The bacterial small ribosomal subunit protein uS8 poses a problem of mixed chemistry. At the site considered here, hydrophobic side chains lie among threonines, asparagines and positively charged arginines, spread over helices, strands and loops. A binder has to fit this uneven surface while compensating the polar groups that it shields from water.

Target sequence: MDTTANMLTTIINAQRVRKQRVALPYSKFREALAELFKTKGLVSAVRVQDGPLPKLIVTLTYSKAGKARINGVKRLSTPGLRVYKQHQAIPRSINTDGTVIVSTSHGLMDDKAARQKGLGGELVCEVW

Starting minibinder, 72 residues: SEAEKIIDLMLEVMEFLYNKAEAGEVTEEDYQMGERVARMGEREVERSGDPEAEMVLTVFLMFLDELREAMQ

The predicted pose of the binder on its target:
């Protein structure tokens, strides 16, 4: 089951115990989401470990004080109320260094990338 | 603390349900147990305002909705 929640949970669990890296089963979905997180500085590195059971290796980000990088998640779309926006109406994150994750016809991307490409989509969540 | 206990519980239950879902073994009873734990998380967030508990609860609710959709 490829889910945004599972990716976030894996990272949050690893942050709580100060891991430097996590390994996930490889999928294109997980790779796309991890690359989005890397671009936004939510994780430090993303690598695919090839083999018969390929893995996605994600290097976590901590501050100099050792504080975890991901500190909050806000849900934007729910099963009871889906939120779709045209590219010009995609909101910016209200949190410092926050990111709005948008599901577009061209895949998952952050709010800035969706606006720049002129793509609207479903607002999935905000992460900061 | 009480917030830490509830956080740990939500994370443990989420892992349990995820593994059962990956094995194709999640039941309606399992899902309803997840919902009960989410209600405990909601009460703790309301009580304490703990920001980590709020974050974990948010992710847990996202997970439960994704799980429900996968069960259908």
């Amino acid at each position: 089951m490829d889910t945004t929640a599972n990716m976030l949970t894996t990272i949050i669990n690893a942050q709580r115990v100060r891991k430097q890296r996590v390994a996930l089963p490889y999928s294109k979905f997980r790779e796309a989401l991890a690359e989005l997180f890397k671009t936004k500085g939510l994780v430090s590195a993303v690598r695919v470990q090839d083999g018969p059971l390929p893995k996605l290796i994600v290097t976590l980000t901590y501050s100099k004080a050792g504080k975890a990088r991901i500190n909050g998640v806000k849900r934007l779309s729910t099963p009871g109320l889906r939120v779709y926006k045209q590219h010009q109406a995609i909101p910016r994150s209200i949190n410092t260094d926050g990111t709005v994750i948008v599901s577009t016809s061209h895949g998952l991307m952050d709010d800035k990338a969706a606006r720049q490409k002129g793509l609207g989509g479903e607002l999935v969540c905000e992460v900061w | 603390s009480e917030a830490e206990k509830i956080i740990d519980l939500m994370l443990e239950v989420m892992e349990f349900l995820y593994n059962k879902a990956e094995a194709g073994e999640v039941t309606e009873e399992d899902y309803q147990m997840g919902e009960r734990v989410a209600r405990m998380g909601e009460r703790e967030v309301e009580r304490s305002g703990d920001p980590e508990a709020e974050m974990v609860l948010t992710v847990f609710l996202m997970f439960l909705d994704e799980l429900r959709e996968a069960m259908q």

The binder meets the target with helices 1 and 3. Each mutant is made from, and compared with, the best design so far, called the incumbent. All structures and binding changes come from a model's prediction and assessment of the interface, not from measurement.

## Mutant 1: position 67

Binder Leu67, on helix 3, only grazes target Met1. What does mutating Leu67 to Phe do?

Prediction: The mutation is predicted to diminish binding, so the starting design stays. The ring does rest against Met1, but this added contact does not explain the loss.

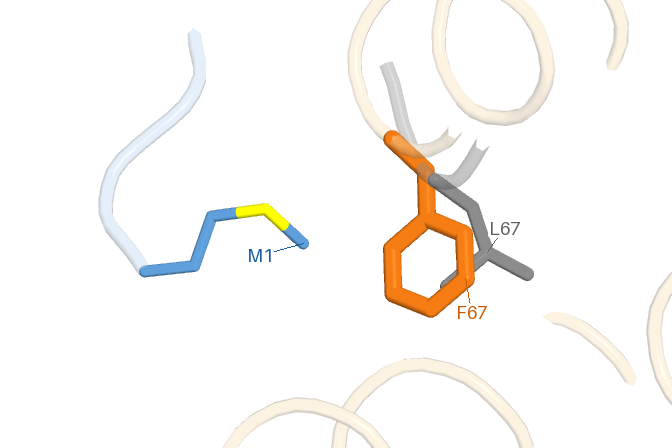
Leu67 to Phe beside target Met1, with the old side chain gray, the new one orange and the target's residues blue. The close-ups each come from a single predicted structure, whose polar contacts are dashed; a bond that most other predictions lack is treated as absent in the text.

## Mutant 2: position 11

On helix 1, binder Leu11 lies against target Asn13 and Arg16. How does Leu11 to Phe fare?

Prediction: Predicted affinity rises, and this mutant becomes the incumbent. Phe11 keeps both contacts and reaches target Thr9. Elsewhere, binder Glu52 adds packing with Arg16, and binder Val59 with Thr9. The broad ring probably covers this face of the target helix more fully than leucine.

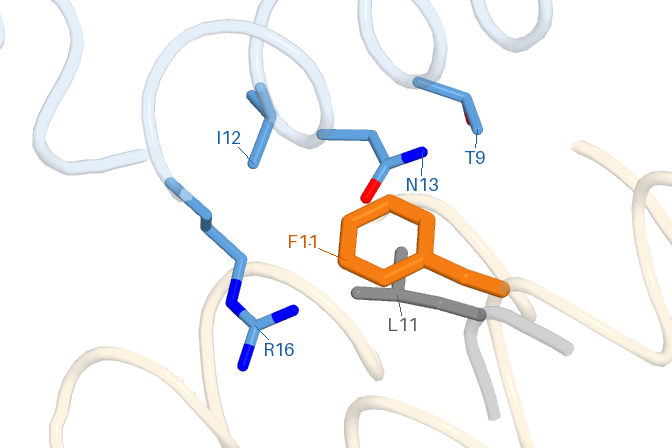
Leu11 to Phe, with target Thr9, Ile12, Asn13 and Arg16.

## Mutant 3: position 11

Binder Phe11 now spans target Thr9, Asn13 and Arg16. What follows from Phe11 to Thr?

Prediction: A predicted loss, so Phe11 is kept. Threonine manages only a faint contact with Asn13. It seems too short to cover the patch, and its beta-branched shape is also less suited to a helix.

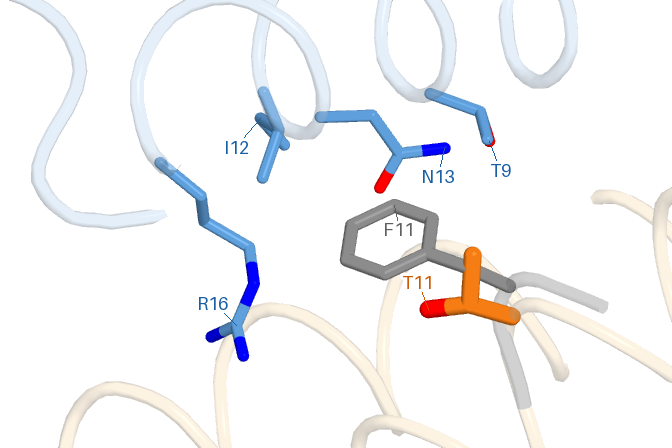
Phe11 to Thr, with target Thr9, Ile12, Asn13 and Arg16.

## Mutant 4: position 11

The same binder ring has polar partners in target Thr9, Asn13 and Arg16. What is the effect of adding a hydroxyl, by mutating Phe11 to Tyr?

Prediction: The mutant comes out behind in the prediction. Tyr11 retains all three contacts and adds a hydrogen bond to the backbone of Asn13. That bond may fail to repay the cost of stripping water from the hydroxyl.

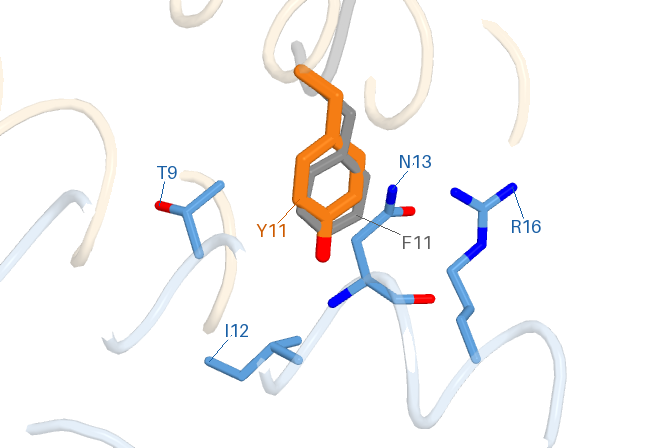
Phe11 to Tyr, with target Thr9, Ile12, Asn13 and Arg16.

## Mutant 5: position 67

With Phe11 in place, binder Leu67 still just brushes target Met1. How does Leu67 to Phe behave in this background?

Prediction: Predicted binding is essentially unchanged, and Leu67 stays. This time the ring finds no consistent target contact. Binder Met62 gains packing with target Ala5, while binder Glu22 loses its packing with Met1, changes that may offset each other.

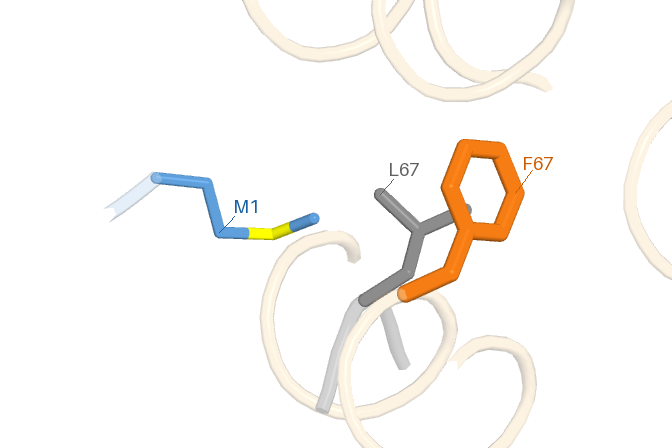
Leu67 to Phe, shown with target Met1.

## Mutant 6: position 63

Binder Phe63, within helix 3, leans on target Met1. What happens on mutating Phe63 to Pro?

Prediction: Proline is predicted to destabilize the complex severely, and is not kept. The binder can no longer be placed reliably, so its new contacts are unknown. Proline lacks the backbone NH that a helix needs and probably distorts helix 3, though removing the ring may also matter.

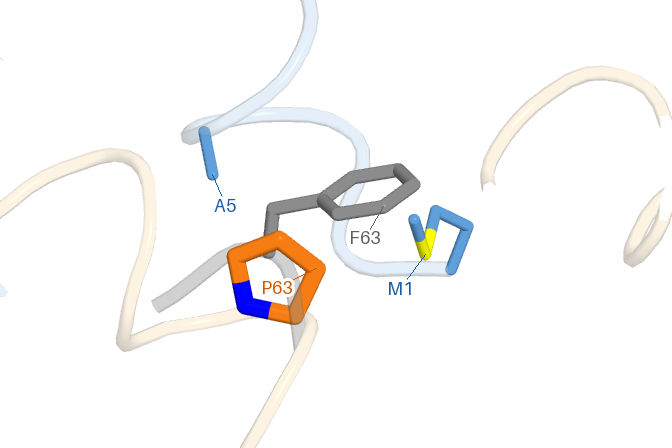
Phe63 to Pro near target Met1 and Ala5.

## Mutant 7: position 11

Binder Phe11 covers target Thr9, Asn13 and Arg16 with a single ring. How does Phe11 to Trp, with two fused rings, compare?

Prediction: Predicted affinity falls sharply, and the incumbent stands. No trustworthy bound arrangement emerges. Tryptophan is plausibly too bulky for the space that phenylalanine fills.

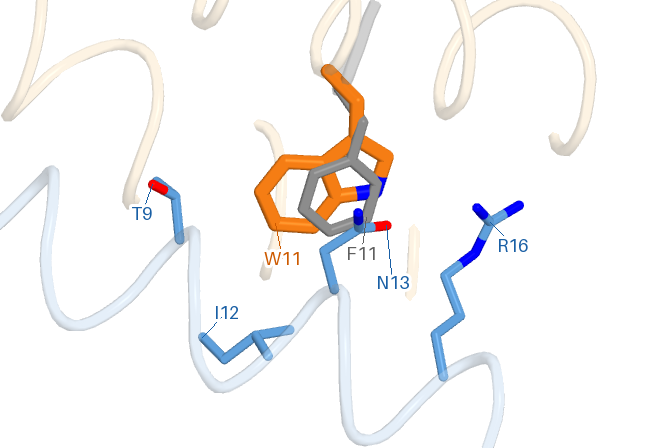
Phe11 to Trp, with target Thr9, Ile12, Asn13 and Arg16.

## Mutant 8: position 66

On helix 3, binder Glu66 touches target Thr3 and hydrogen-bonds to it. What comes of shortening it by one carbon, Glu66 to Asp?

Prediction: A predicted gain, and Asp66 joins Phe11 in the incumbent. Both interactions with Thr3 persist. Binder Met62 picks up target Ala5, while binder Glu22, Glu52 and Val59 lose packing with target Met1, Arg16 and Thr9, respectively. The contacts offer no clear explanation, but a shorter link to Thr3 may let helix 3 sit more comfortably.

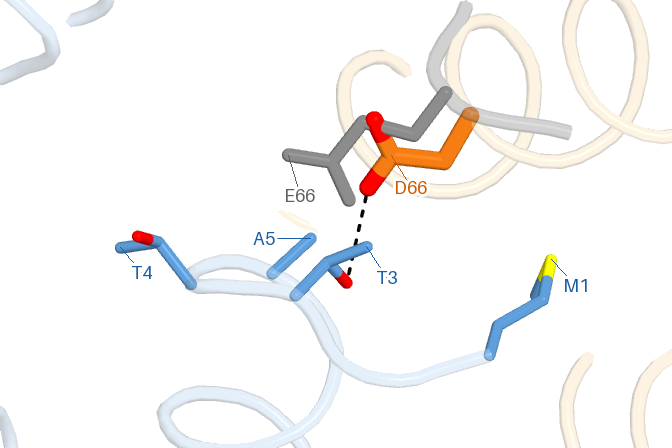
Glu66 to Asp, with target Met1, Thr3, Thr4 and Ala5.

## Mutant 9: position 55

Binder Met55, on helix 3, nestles among target Ile12, Ile70, Asn71, Gly72 and Val73. What is expected of Met55 to Phe?

Prediction: This mutant comes out far behind in the prediction, with no dependable placement on the target, so Met55 remains. Flexible methionine can probably follow the contours of this pocket in a way that a rigid ring cannot.

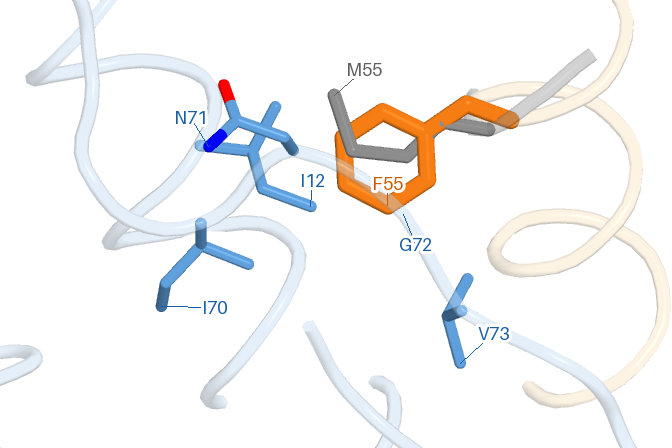
Met55 to Phe among target Ile12, Ile70, Asn71, Gly72 and Val73.

## Mutant 10: position 62

Two turns along helix 3, binder Met62 contacts target Ala5, Arg75 and Cys125. What results from Met62 to Glu, which puts an acid near that arginine?

Prediction: The result is a large predicted loss, and methionine stays. The modelled complex is too uncertain to read contacts from. A likely cause is burial of a charge in a largely nonpolar spot, at a cost that the nearby arginine does not offset.

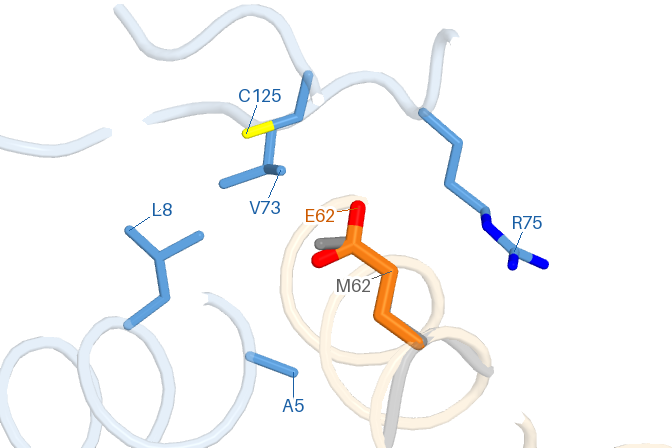
Met62 to Glu, overlaid on the earlier design's pose, with target Ala5, Leu8, Val73, Arg75 and Cys125.

## Mutant 11: position 11

In the current incumbent, binder Phe11 touches target Ile12 as well as Thr9, Asn13 and Arg16. How does Phe11 to Gln perform?

Prediction: Glutamine is predicted to diminish binding and is dropped. It lies against Asn13 and hydrogen-bonds to Arg16, but gives up Thr9 and Ile12. Binder Val59 regains Thr9, and binder Glu69 loses its salt bridge to target Arg82. The new hydrogen bond appears to be worth less than the ring's coverage.

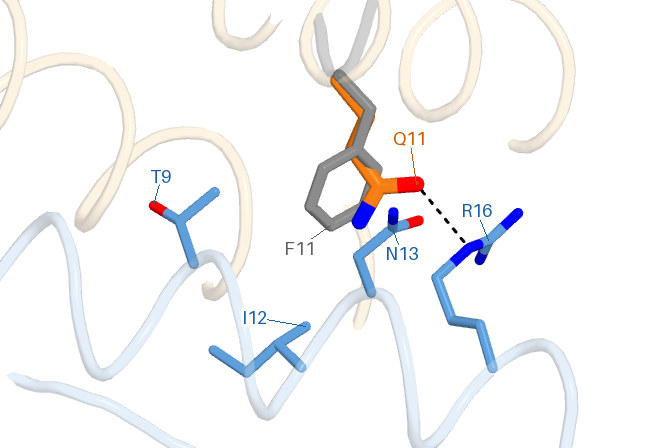
Phe11 to Gln, with target Thr9, Ile12, Asn13 and Arg16.

## Mutant 12: position 65

Binder Asp65, on helix 3, forms a salt bridge with target Arg75 and rests against target Pro79. What does Asp65 to Gly do?

Prediction: Predicted affinity falls steeply, so Asp65 is retained. Glycine scarcely reaches either partner. Losing the charge pair is a likely cause, although glycine may also loosen the helix.

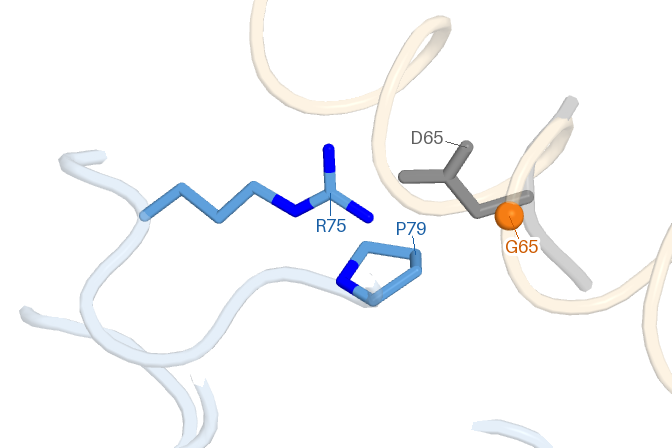
Asp65 to Gly beside target Arg75 and Pro79.

## Mutant 13: position 34

Binder Gly34 sits in helix 2 and has no lasting contact with the target. What follows from Gly34 to Ala?

Prediction: The mutation is predicted to boost binding, and the incumbent now carries Phe11, Ala34 and Asp66. Alanine makes no lasting target contact either, so the interface does not explain the gain. Alanine favors helices more than glycine does and may steady the fold that supports the binding face.

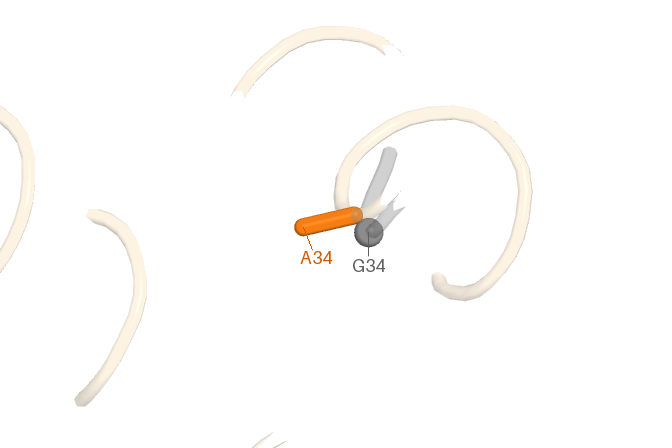
Gly34 to Ala, with no target residue near enough to draw.

## Mutant 14: position 61

Binder Leu61, on helix 3, lies alongside target Arg75. How does Leu61 to Gln fare?

Prediction: The two designs come out about level in the prediction, and Leu61 stays. Glutamine only skims Arg75, which suggests that this particular packing contributes little.

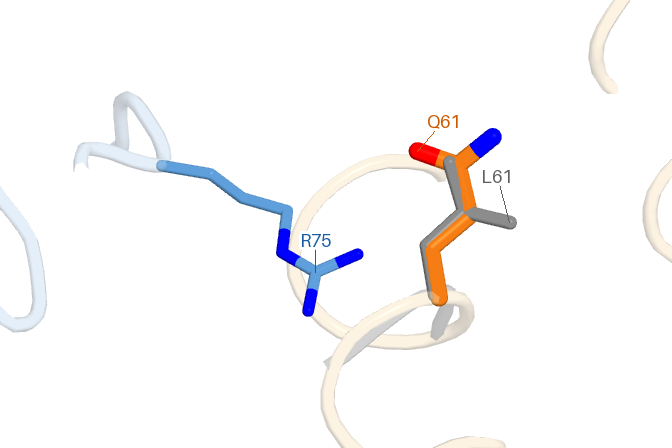
Leu61 to Gln beside target Arg75.

## Mutant 15: position 66

Binder Asp66 holds target Thr3 through packing and a hydrogen bond. With Ala34 now in the binder, what is the effect of Asp66 to Glu?

Prediction: Restoring glutamate is predicted to destabilize the complex greatly, so Asp66 remains. Glu66 keeps both Thr3 interactions, and also touches target Ala5 and hydrogen-bonds to its backbone. Ala5 meanwhile trades contact with binder Met62 for binder Val59. In both comparisons at position 66, Met62 meets Ala5 in the aspartate version, hinting that the longer acid shifts helix 3 unfavorably.

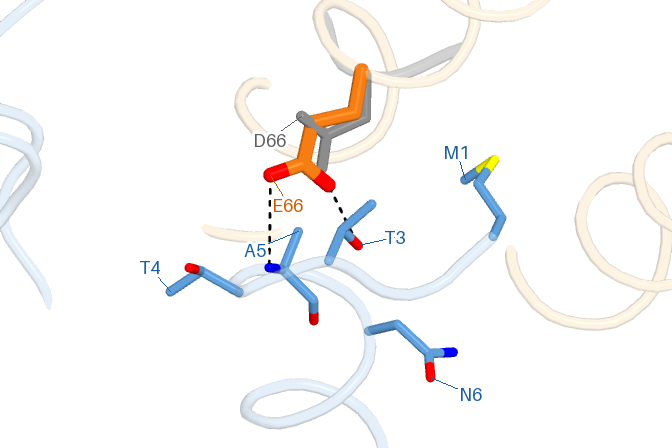
Asp66 to Glu, with target Met1, Thr3, Thr4, Ala5 and Asn6.

## Mutant 16: position 65

Binder Asp65 pairs its charge with target Arg75 and touches target Pro79. What happens with Asp65 to Gln, which is polar but neutral?

Prediction: A heavy predicted loss leaves the incumbent in place. Gln65 still touches Pro79, but an ordinary hydrogen bond to Arg75 replaces the salt bridge. Because glutamine suits helices well, the missing negative charge is the simplest explanation that also covers the glycine result.

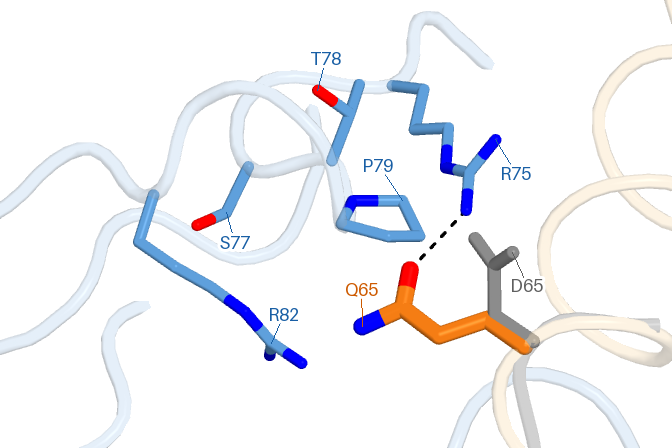
Asp65 to Gln, with target Arg75, Ser77, Thr78, Pro79 and Arg82.

## Mutant 17: position 8

On helix 1, binder Asp8 makes a salt bridge with target Arg16. What comes of Asp8 to Ala?

Prediction: The mutant comes out far behind in the prediction and is set aside. Ala8 hardly reaches Arg16. Binder Thr58 also loses target Lys74, while binder Val59 gains target Ala5. The lost charge pair probably outweighs any benefit from alanine's preference for helices.

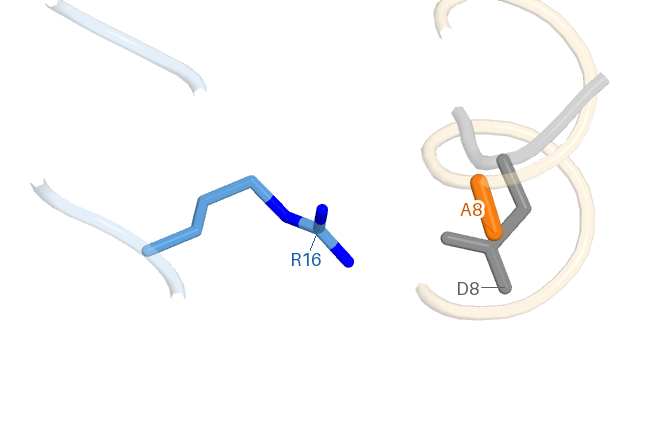
Asp8 to Ala beside target Arg16.

## What this target wants

The best design overall carries Leu11 to Phe, Gly34 to Ala and Glu66 to Asp. It comes out far ahead of the starting design in the prediction, and its interface is modelled with confidence.

Final sequence: SEAEKIIDLMFEVMEFLYNKAEAGEVTEEDYQMAERVARMGEREVERSGDPEAEMVLTVFLMFLDDLREAMQ

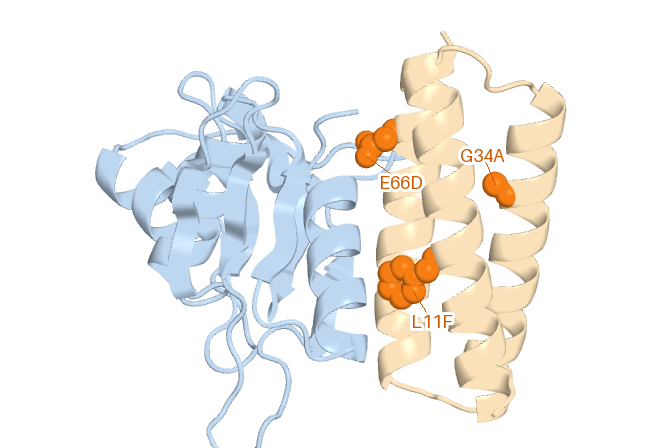
The whole final complex, with the target pale blue, the binder pale orange and side chains that differ from the start as orange spheres.

The predictions favor a closely fitted nonpolar center flanked by acids. In the center, binder Phe11 covers target Thr9, Ile12, Asn13 and Arg16; binder Met55 fills the pocket between target Ile12 and residues 70 to 73; and binder Met62 meets target Ala5, Arg75 and Cys125. On the flanks, binder Asp8 and Asp65 pair with target Arg16 and Arg75, respectively, and the shorter acid at binder position 66 is the preferred partner for target Thr3. Away from the interface, alanine is favored over glycine at binder position 34.

In the binder, the predictions argue against neutralizing position 8 or 65, putting an acid at 62, phenylalanine at 55 or proline at 63, and replacing Phe11 with something bulkier or more polar. Position 61 tolerates glutamine, and phenylalanine at 67 offers no advantage. Tyr11, Gln11 and Glu66 each add a hydrogen bond yet lower predicted affinity, so the predictions favor preserving side-chain fit and the salt bridges to target Arg16 and Arg75 over adding polar contacts.